# Nanobody recognition of a Sphingobium DUF4214 domain-containing protein

Target sequence: MMTTETIVTELYLAFFGRVPDAGGLAYYSEQLKITGSIEQIVQSFLHSEEFRGRYLPVSELGPDHD

Starting nanobody: QVQLQESGGGLVQPGGSLRLSCAASGFTVSDYVMGWFRQAPGKEREFVAASLSSAGITNYADSVKGRFTISTDNAKNTVYLQMNSLNSGDTAVYYCAALRDPARSWSSASSYDYWGQGTQVTVSS

The two are predicted to dock like this:
């Protein structure tokens, strides 16, 4: 049986190639406990700057914006 | 427009206390990871503390645990850093920062989207 922290760590490895730091681990572990939804975490990661920065061409994003 | 404005820095004797404030405009502090960083002369900017108040989560650098407390006043859209038991190693310019994406590293300065101008804290006997 996987803990919420283990699930979140595996998601970080899959999407970012790294383990979470303490803040990210605490945040997404709590979200998983509250919602019961891995899908919500996956959607957050798919839209994250870190994930999109790996897969989106920089020239199409332009300079940093608010 | 997003702005962060620090205040409350100053000169303090060892063992003393200061409370730093970071007033935010252009966004709601409870929705962002709010961080404090510091930079001493000749050193790299170092992580001090961060919180996401909507989630009730805080993290501290080991060097400040038990001495510093990060908090928020959502009605004032303001983040605080209560610094107790100050020593000469705490002398630095302190910066407030905001991070939109909680998946990023909260302890890495490169993760943060917005920065204040900094406030000087000097601990001297």
């Amino acid at each position: 049986m996987m803990t919420t922290e283990t699930i979140v760590t595996e998601l970080y490895l899959a999407f970012f190639g790294r383990v979470p730091d303490a803040g990210g681990l605490a945040y997404y572990s709590e979200q998983l406990k509250i919602t019961g939804s891995i899908e919500q975490i996956v959607q957050s990661f798919l839209h994250s700057e870190e994930f999109r920065g790996r897969y989106l061409p920089v020239s199409e994003l332009g300079p940093d914006h608010d | 427009q997003v702005q962060l404005q620090e205040s409350g820095g100053g000169l303090v004797q060892p063992g003393g206390s200061l409370r730093l404030s970071c007033a935010a405009s252009g966004f709601t502090v409870s929705d962002y990871v709010m961080g404090w960083f510091r930079q001493a002369p000749g050193k790299e900017r170092e992580f001090v503390a961060a919180s996401l108040s909507s989630a009730g989560i805080t993290n501290y650098a080991d060097s400040v645990k038990g001495r510093f407390t990060i908090s928020t006043d959502n009605a004032k859209n303001t983040v605080y850093l209560q610094m107790n038991s100050l020593n000469s190693g705490d002398t630095a310019v302190y910066y407030c920062a905001a991070l939109r994406d909680p998946a990023r590293s909260w302890s890495s300065a490169s993760s943060y989207d917005y920065w204040g101008q900094g406030t000087q804290v000097t601990v001297s006997s």

The site on this DUF4214 domain-containing protein was largely helical. It combined aromatic residues (Tyr12, Phe16, Tyr27, Tyr28, Phe45), a stretch of small ones (Ala22, Gly23, Gly24, Ala26), and polar or charged ones (Arg18, Asp21, Ser44, Ser48, Glu49, Glu50).

Every structure and outcome here was computed, not measured. Residues are numbered sequentially along each chain, with no antibody scheme. Each round edited the nanobody that was best so far, the incumbent, beginning with a starting design that had no reliably modelled pose.

## Round 1: Ile57Trp, Asn59Leu, Pro102Val, Tyr114Asn

Given tryptophan in place of Ile57 and leucine in place of Asn59 in CDR2, with valine for Pro102 and asparagine for Tyr114 in CDR3, the variant was expected to fall short of the incumbent in binding. Neither design had a dependable pose, so contacts could not explain why.

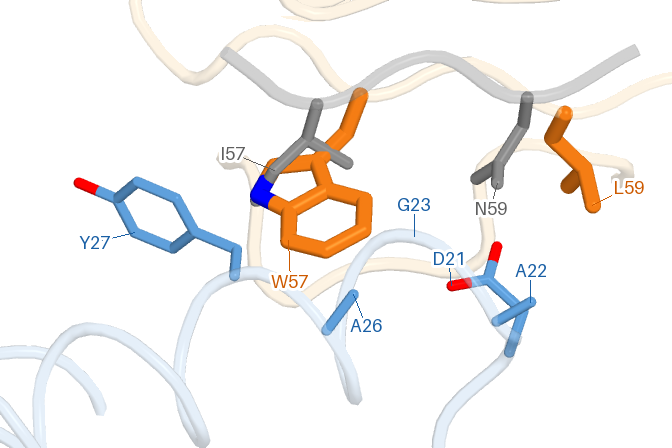
Ile57Trp and Asn59Leu with target Asp21, Ala22, Gly23, Ala26 and Tyr27, showing old side chains in gray, new ones in orange and target residues in blue. The close-ups each come from a single predicted structure, whose polar contacts are dashed; some don't hold up in repeat predictions, and the text doesn't count them.

## Round 2: Tyr114His

With histidine in place of Tyr114, predicted binding was on par with the incumbent's. The smaller, more polar ring found no lasting contact with the target.

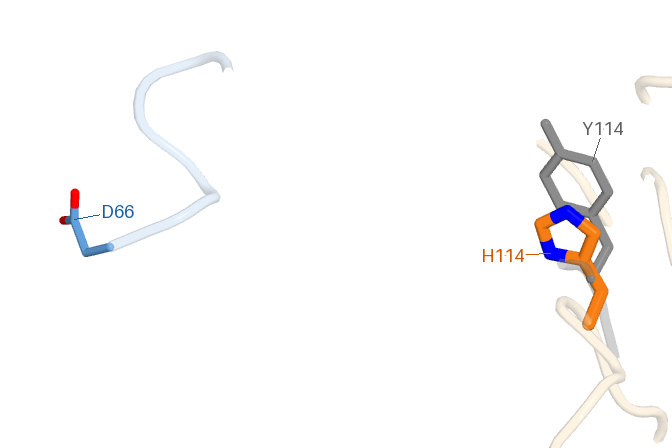
Tyr114His with target Asp66.

## Round 3: Arg104His

Histidine in place of Arg104, in CDR3, left the modelled interaction undisturbed. It shortened the side chain and removed most of its charge, but the pose stayed uncertain.

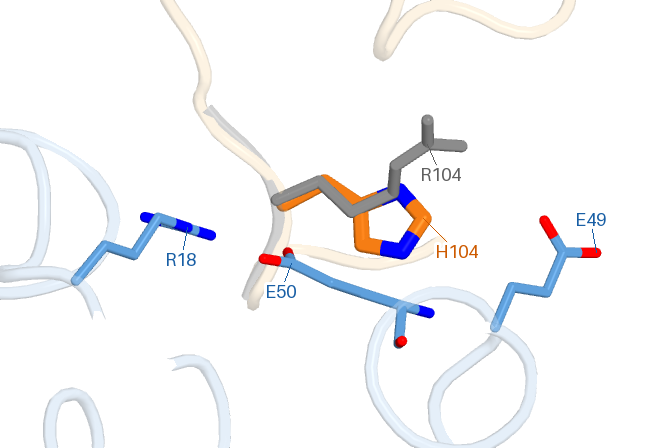
Arg104His with target Arg18, Glu49 and Glu50.

## Round 4: Ile57Arg, Pro102Leu, Ala103Ile, Tyr114Glu

Given arginine in place of Ile57, leucine for Pro102, isoleucine for Ala103 and glutamate for Tyr114, the variant was expected to bind less well than the incumbent. With no trustworthy pose, the loss could not be traced to the added charges or the added bulk.

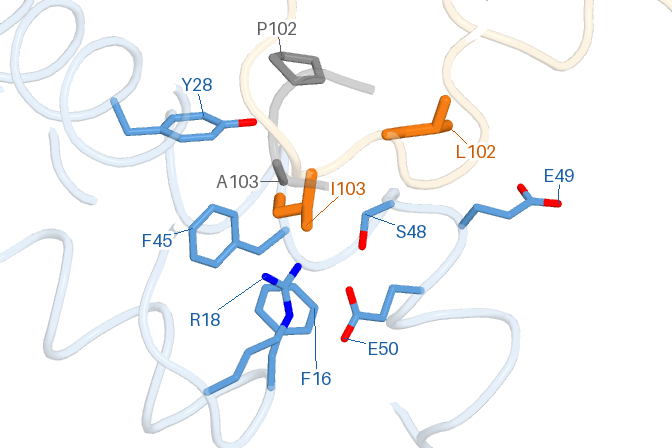
Ala103Ile and Pro102Leu with target Phe16, Arg18, Tyr28, Phe45 and Glu49.

## Round 5: Tyr114Gln

With glutamine in place of Tyr114, predicted binding matched the incumbent's, and the pose remained unresolved. Together with round 2, this suggested that the tyrosine ring contributed little at this stage.

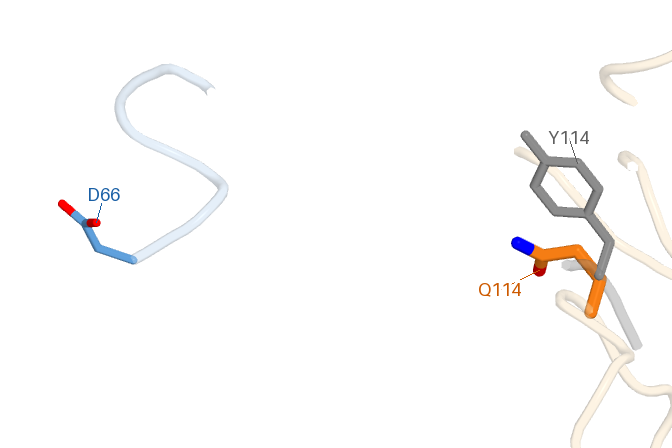
Tyr114Gln with target Asp66.

## Round 6: Arg104Ser

Serine in place of Arg104 greatly reinforced the predicted interaction, and this variant became the incumbent. A credible pose emerged, in which Ser104 only grazed target Arg18, Asp21 and Glu50.

Such light contact did not explain so large a gain. A small side chain may have let CDR3 settle where the bulkier arginine and histidine had not, at least in the starting loop.

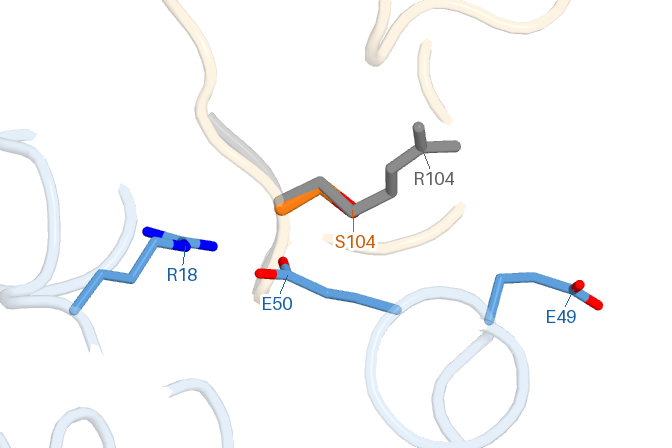
Arg104Ser with target Arg18, Glu49 and Glu50.

## Round 7: Ser105Pro

Given proline in place of Ser105, the variant was expected to surpass the incumbent in binding, and it was carried forward. The serine had brushed target Arg18 and Asp21, whereas the proline packed against Arg18. Its ring offered a nonpolar surface for the arginine to lie against and may also have stiffened CDR3.

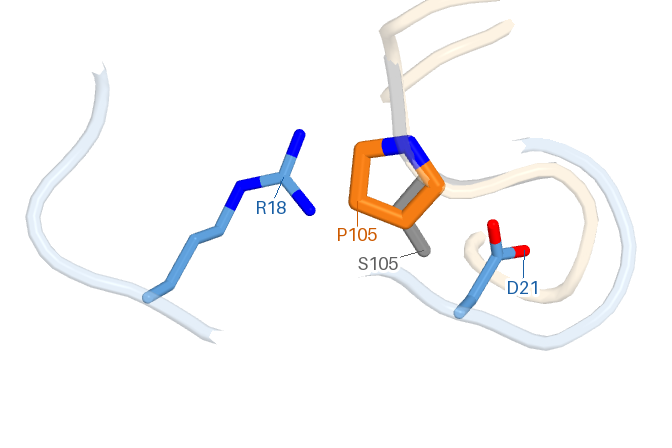
Ser105Pro with target Arg18 and Asp21.

## Round 8: Leu52Val, Asn59Ser, Ser104Arg, Ser107Thr

With valine in place of Leu52, serine for Asn59, arginine for Ser104 and threonine for Ser107, predicted binding was about level with that of the incumbent, which was retained.

Val52 still packed on target Tyr27, and Thr107 kept the backbone hydrogen bond to Asp21, but Ser59 lost the contact with Ala22. The binder's Ile57 left Tyr27, while its Trp106 traded packing on Asp21 for Tyr27.

The restored Arg104 touched the target as lightly as serine had. Arginine was therefore tolerable in this setting, perhaps because Pro105 now supported the loop.

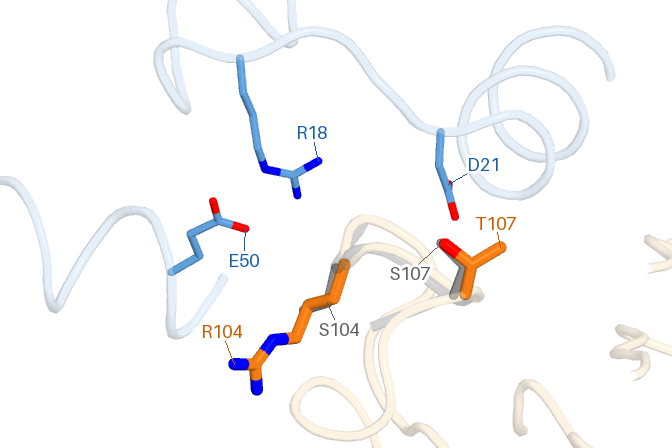
Ser104Arg and Ser107Thr with target Arg18, Asp21 and Glu50.

## Round 9: Ala103Thr

Threonine in place of Ala103, in CDR3, reinforced the modelled interaction and gave a new incumbent. The alanine had made backbone hydrogen bonds to target Tyr12 and Arg18 and packed among Phe16, Tyr28 and Phe45. Threonine kept all of this, added packing on Tyr12 and Ser48, and hydrogen-bonded to Tyr28.

Its methyl and hydroxyl groups apparently suited a pocket that was aromatic but offered a polar partner. Nearby, the binder's Asp101 gained packing on Ser48 and a hydrogen bond to the Glu49 backbone, although Trp106 stopped packing on Asp21.

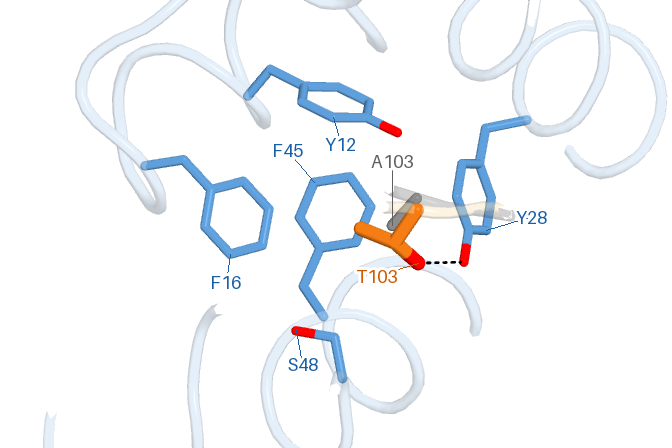
Ala103Thr with target Tyr12, Phe16, Tyr28, Phe45 and Ser48.

## Round 10: Pro102Asp

Given aspartate in place of Pro102, the variant was expected to fall far short of the incumbent in binding. The proline had packed on target Tyr27, and without it no reliable pose remained. A carboxylate is a poor substitute against an aromatic ring, and the loop probably also lost rigidity just before Thr103.

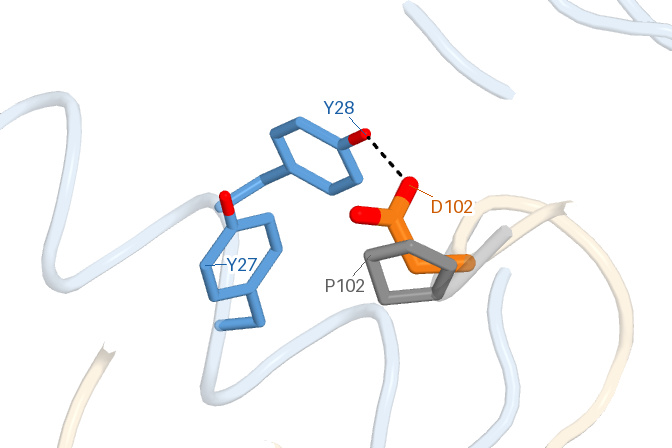
Pro102Asp with target Tyr27 and Tyr28.

## Round 11: Arg100Tyr, Pro102Leu, Pro105Lys, Ser107Thr

With tyrosine in place of Arg100, leucine for Pro102, lysine for Pro105 and threonine for Ser107, all in CDR3, predicted binding was far looser than the incumbent's.

Tyr100 forfeited the salt bridge to target Glu49. Lys105 still packed on Arg18 but brought a like charge close to it, and Thr107 lost the backbone hydrogen bond to Asp21. Although Leu102 stayed on Tyr27, the binder's Thr103 lost its Tyr12 packing and Tyr28 hydrogen bond, and Asn59 left Ala22.

New Trp106 packing on Asp21 and Gly24 evidently did not compensate. No single edit could be blamed.

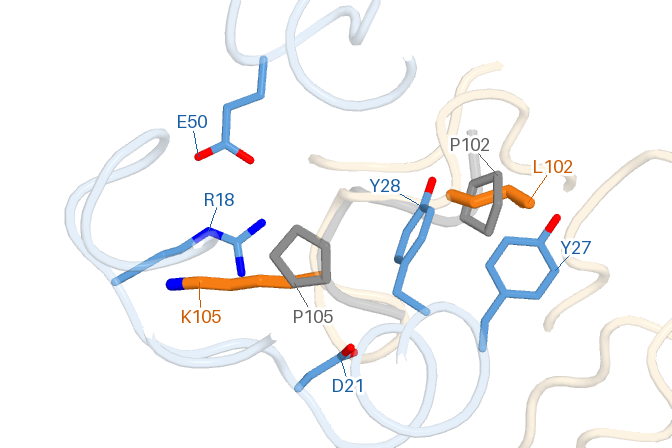
Pro102Leu and Pro105Lys with target Arg18, Asp21, Tyr27, Tyr28 and Glu50.

## Round 12: Asn59Tyr, Thr103Gln, Pro105Thr, Trp106Leu

Tyrosine in place of Asn59, glutamine for Thr103, threonine for Pro105 and leucine for Trp106 together severely undermined the predicted interaction.

The pose shifted. Gln103 gave up the aromatic pocket, keeping a backbone hydrogen bond to target Tyr28 and reaching to Glu49, perhaps because it was too long to fit. The binder also lost the Arg100 salt bridge, Asp101 packing on Ser48 and Ile57 packing on Ala26.

Tyr59 moved from Ala22 to Gly23 and Ala26, and Thr105 exchanged packing on Arg18 for a hydrogen bond. Leu106 kept the tryptophan's contacts with Asp21 and Gly23 and added Tyr27. These apparently counted for less than what was lost.

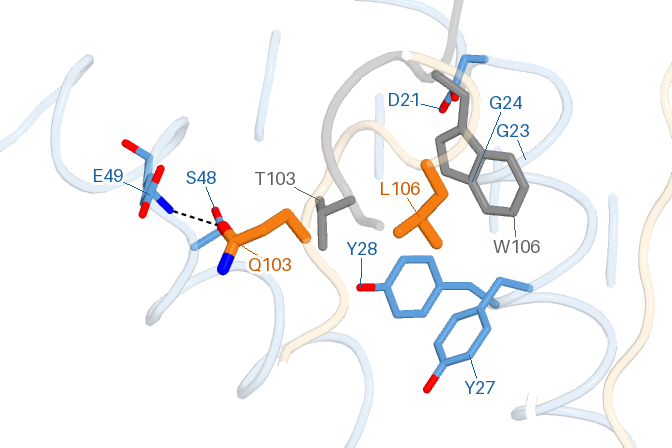
Thr103Gln and Trp106Leu with target Asp21, Gly23, Tyr27, Tyr28 and Glu49.

## Round 13: Ser54Arg

Given arginine in place of Ser54, in CDR2, the variant was expected to equal the incumbent in binding, and it was not adopted. The serine had made no stable contact, and the arginine merely skimmed target Tyr27, as might be expected at the edge of an interface.

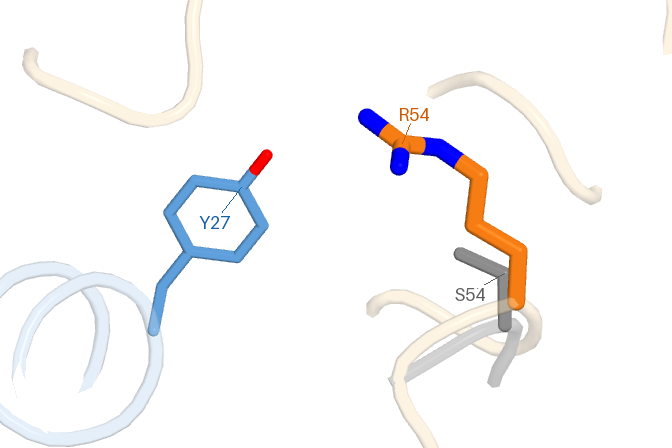
Ser54Arg with target Tyr27.

## Round 14: Pro102Phe

With phenylalanine in place of Pro102, predicted binding was looser than the incumbent's. The new ring still packed on target Tyr27, but the binder's Thr103 lost its Tyr12 packing and Tyr28 hydrogen bond. This suggested that proline also served to position its neighbor in the pocket.

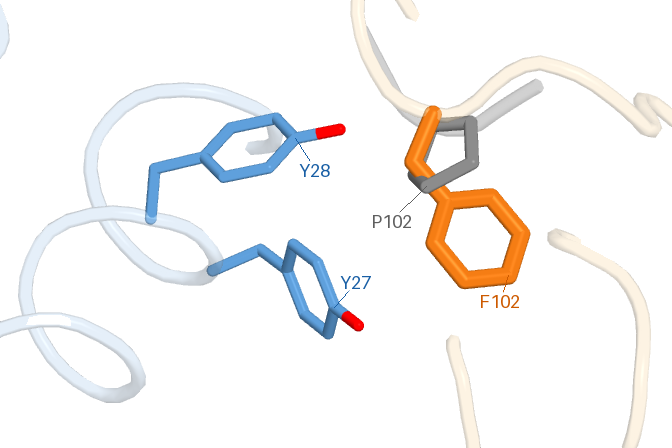
Pro102Phe with target Tyr27 and Tyr28.

## Round 15: Pro102Leu, Thr103Val, Pro105Asp, Ser107His

Leucine in place of Pro102, valine for Thr103, aspartate for Pro105 and histidine for Ser107 together greatly weakened the modelled interaction.

Leu102 stayed on target Tyr27. Val103 remained in the pocket but no longer packed on Tyr12 and, lacking a hydroxyl, lost the Tyr28 hydrogen bond. Asp105 gave up packing on Arg18 and lay near the like-charged Asp21, to which His107 lost the backbone hydrogen bond.

The binder's Asp101 gained a hydrogen bond to the Glu50 backbone but approached the charge of Glu49, while Trp106 regained packing on Asp21. Repulsion and lost contacts plausibly shared the cost.

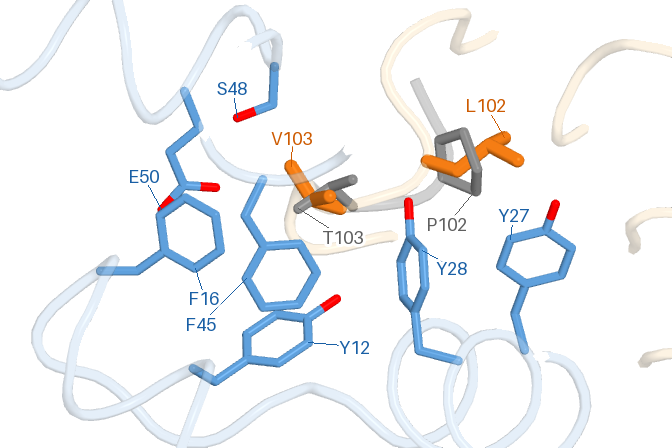
Thr103Val and Pro102Leu with target Tyr12, Phe16, Tyr27, Tyr28 and Phe45.

## Round 16: Ser54Arg, Ile57Val, Asn59Thr, Ser107Asn

Given arginine in place of Ser54, valine for Ile57, threonine for Asn59 and asparagine for Ser107, the variant was expected to surpass the incumbent in binding, and all four edits were kept.

Val57 preserved packing on target Ala26 and Tyr27. Thr59 packed on Gly23, where the absence of a side chain allows close approach, instead of on Ala22. Asn107 retained the backbone hydrogen bond to Asp21 and added packing there, and the binder's Trp106 gained Tyr27.

Arg54 made no persistent contact and had been neutral alone, so the gain probably arose among the other edits, none of which was isolated.

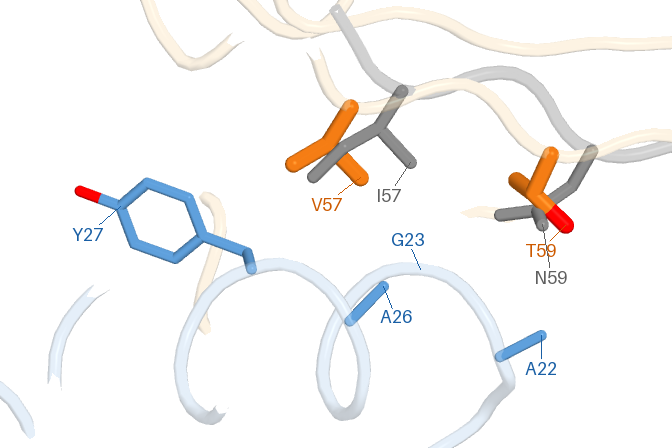
Ile57Val and Asn59Thr with target Ala22, Gly23, Ala26 and Tyr27.

## Round 17: Leu52Ile, Val57Asn, Asp101Leu, Ser104Gly

With isoleucine in place of Leu52, asparagine for Val57, leucine for Asp101 and glycine for Ser104, predicted binding was far looser than the incumbent's.

The pose could no longer be trusted. Asparagine made polar a position that had packed on target Ala26 and Tyr27, and leucine removed the carboxylate from a residue that had hydrogen-bonded to the Glu49 backbone. Glycine may have slackened CDR3, and isoleucine reshaped a Tyr27 contact. Their effects could not be separated.

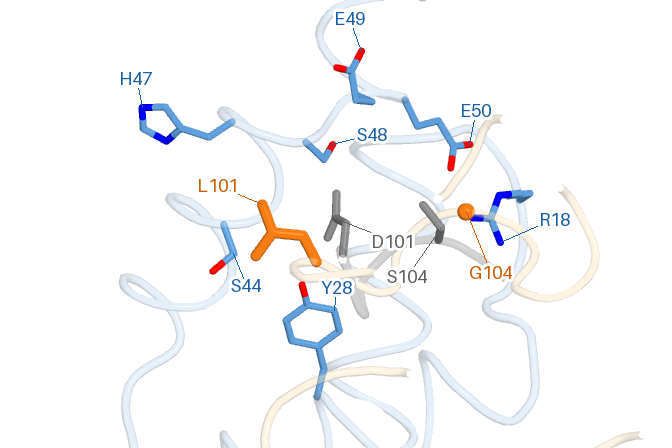
Asp101Leu and Ser104Gly with target Arg18, Tyr28, Ser48, Glu49 and Glu50.

## Round 18: Pro102Val

Valine in place of Pro102 undermined the predicted interaction. It still packed on target Tyr27, and the binder's Pro105 even gained packing on Asp21, so the contacts did not explain the loss. Since aspartate and phenylalanine had also fared worse, proline's constraint on the backbone was the likeliest common factor.

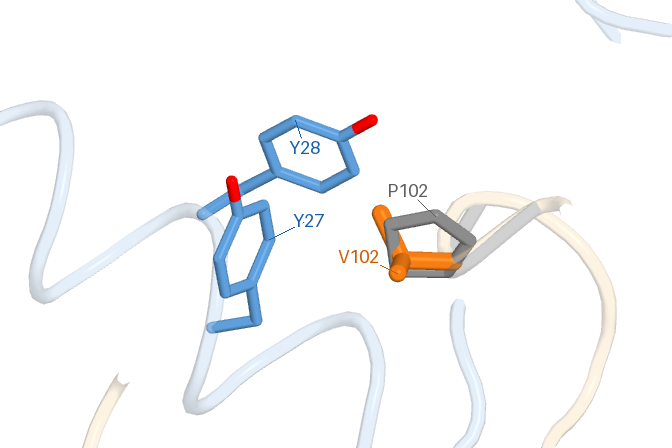
Pro102Val with target Tyr27 and Tyr28.

## The resulting design

The best design came from round 16. It differed from the start by Ser54Arg, Ile57Val, Asn59Thr, Ala103Thr, Arg104Ser, Ser105Pro and Ser107Asn, had a confidently modelled interface, and was predicted to bind far better.

Final nanobody: QVQLQESGGGLVQPGGSLRLSCAASGFTVSDYVMGWFRQAPGKEREFVAASLSRAGVTTYADSVKGRFTISTDNAKNTVYLQMNSLNSGDTAVYYCAALRDPTSPWNSASSYDYWGQGTQVTVSS

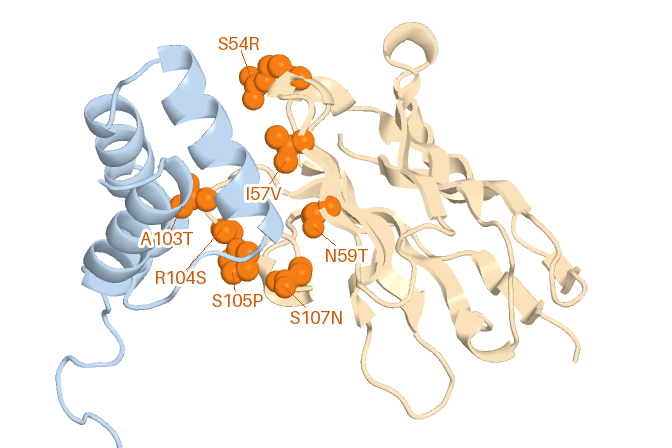
The whole final complex, with the target in pale blue, the binder in pale orange and side chains that differ from the start as orange spheres.

## What the target wants from a binder

The predictions favored an interface carried mainly by CDR3. At its center, the binder's Thr103 offered a compact side chain to the pocket of target Tyr12, Phe16, Tyr28 and Phe45, a hydroxyl to Tyr28, and backbone hydrogen bonds to Tyr12 and Arg18. Proline was preferred at binder positions 102 and 105, against target Tyr27 and Arg18 respectively. Serine at 104 brought a large predicted gain, though arginine was later tolerated.

On one flank, the favored design paired its Arg100 with target Glu49 and its Asp101 with Ser48 and the Glu49 backbone. On the other, its Trp106 and Asn107 made backbone hydrogen bonds to target Asp21, with the tryptophan covering Gly23 and Tyr27. CDR2 added modest nonpolar surfaces: Leu52, Ala55 and Val57 around target Tyr27, and Thr59 against Gly23. Binder positions 54 and 114 appeared to matter little.

The predictions most clearly discouraged replacing Pro102, especially with aspartate. Less certainly, because the edits came in groups, they disfavored either charge at binder position 105 between target Arg18 and Asp21, a longer or purely nonpolar side chain at 103, and removal of Arg100 or Asp101.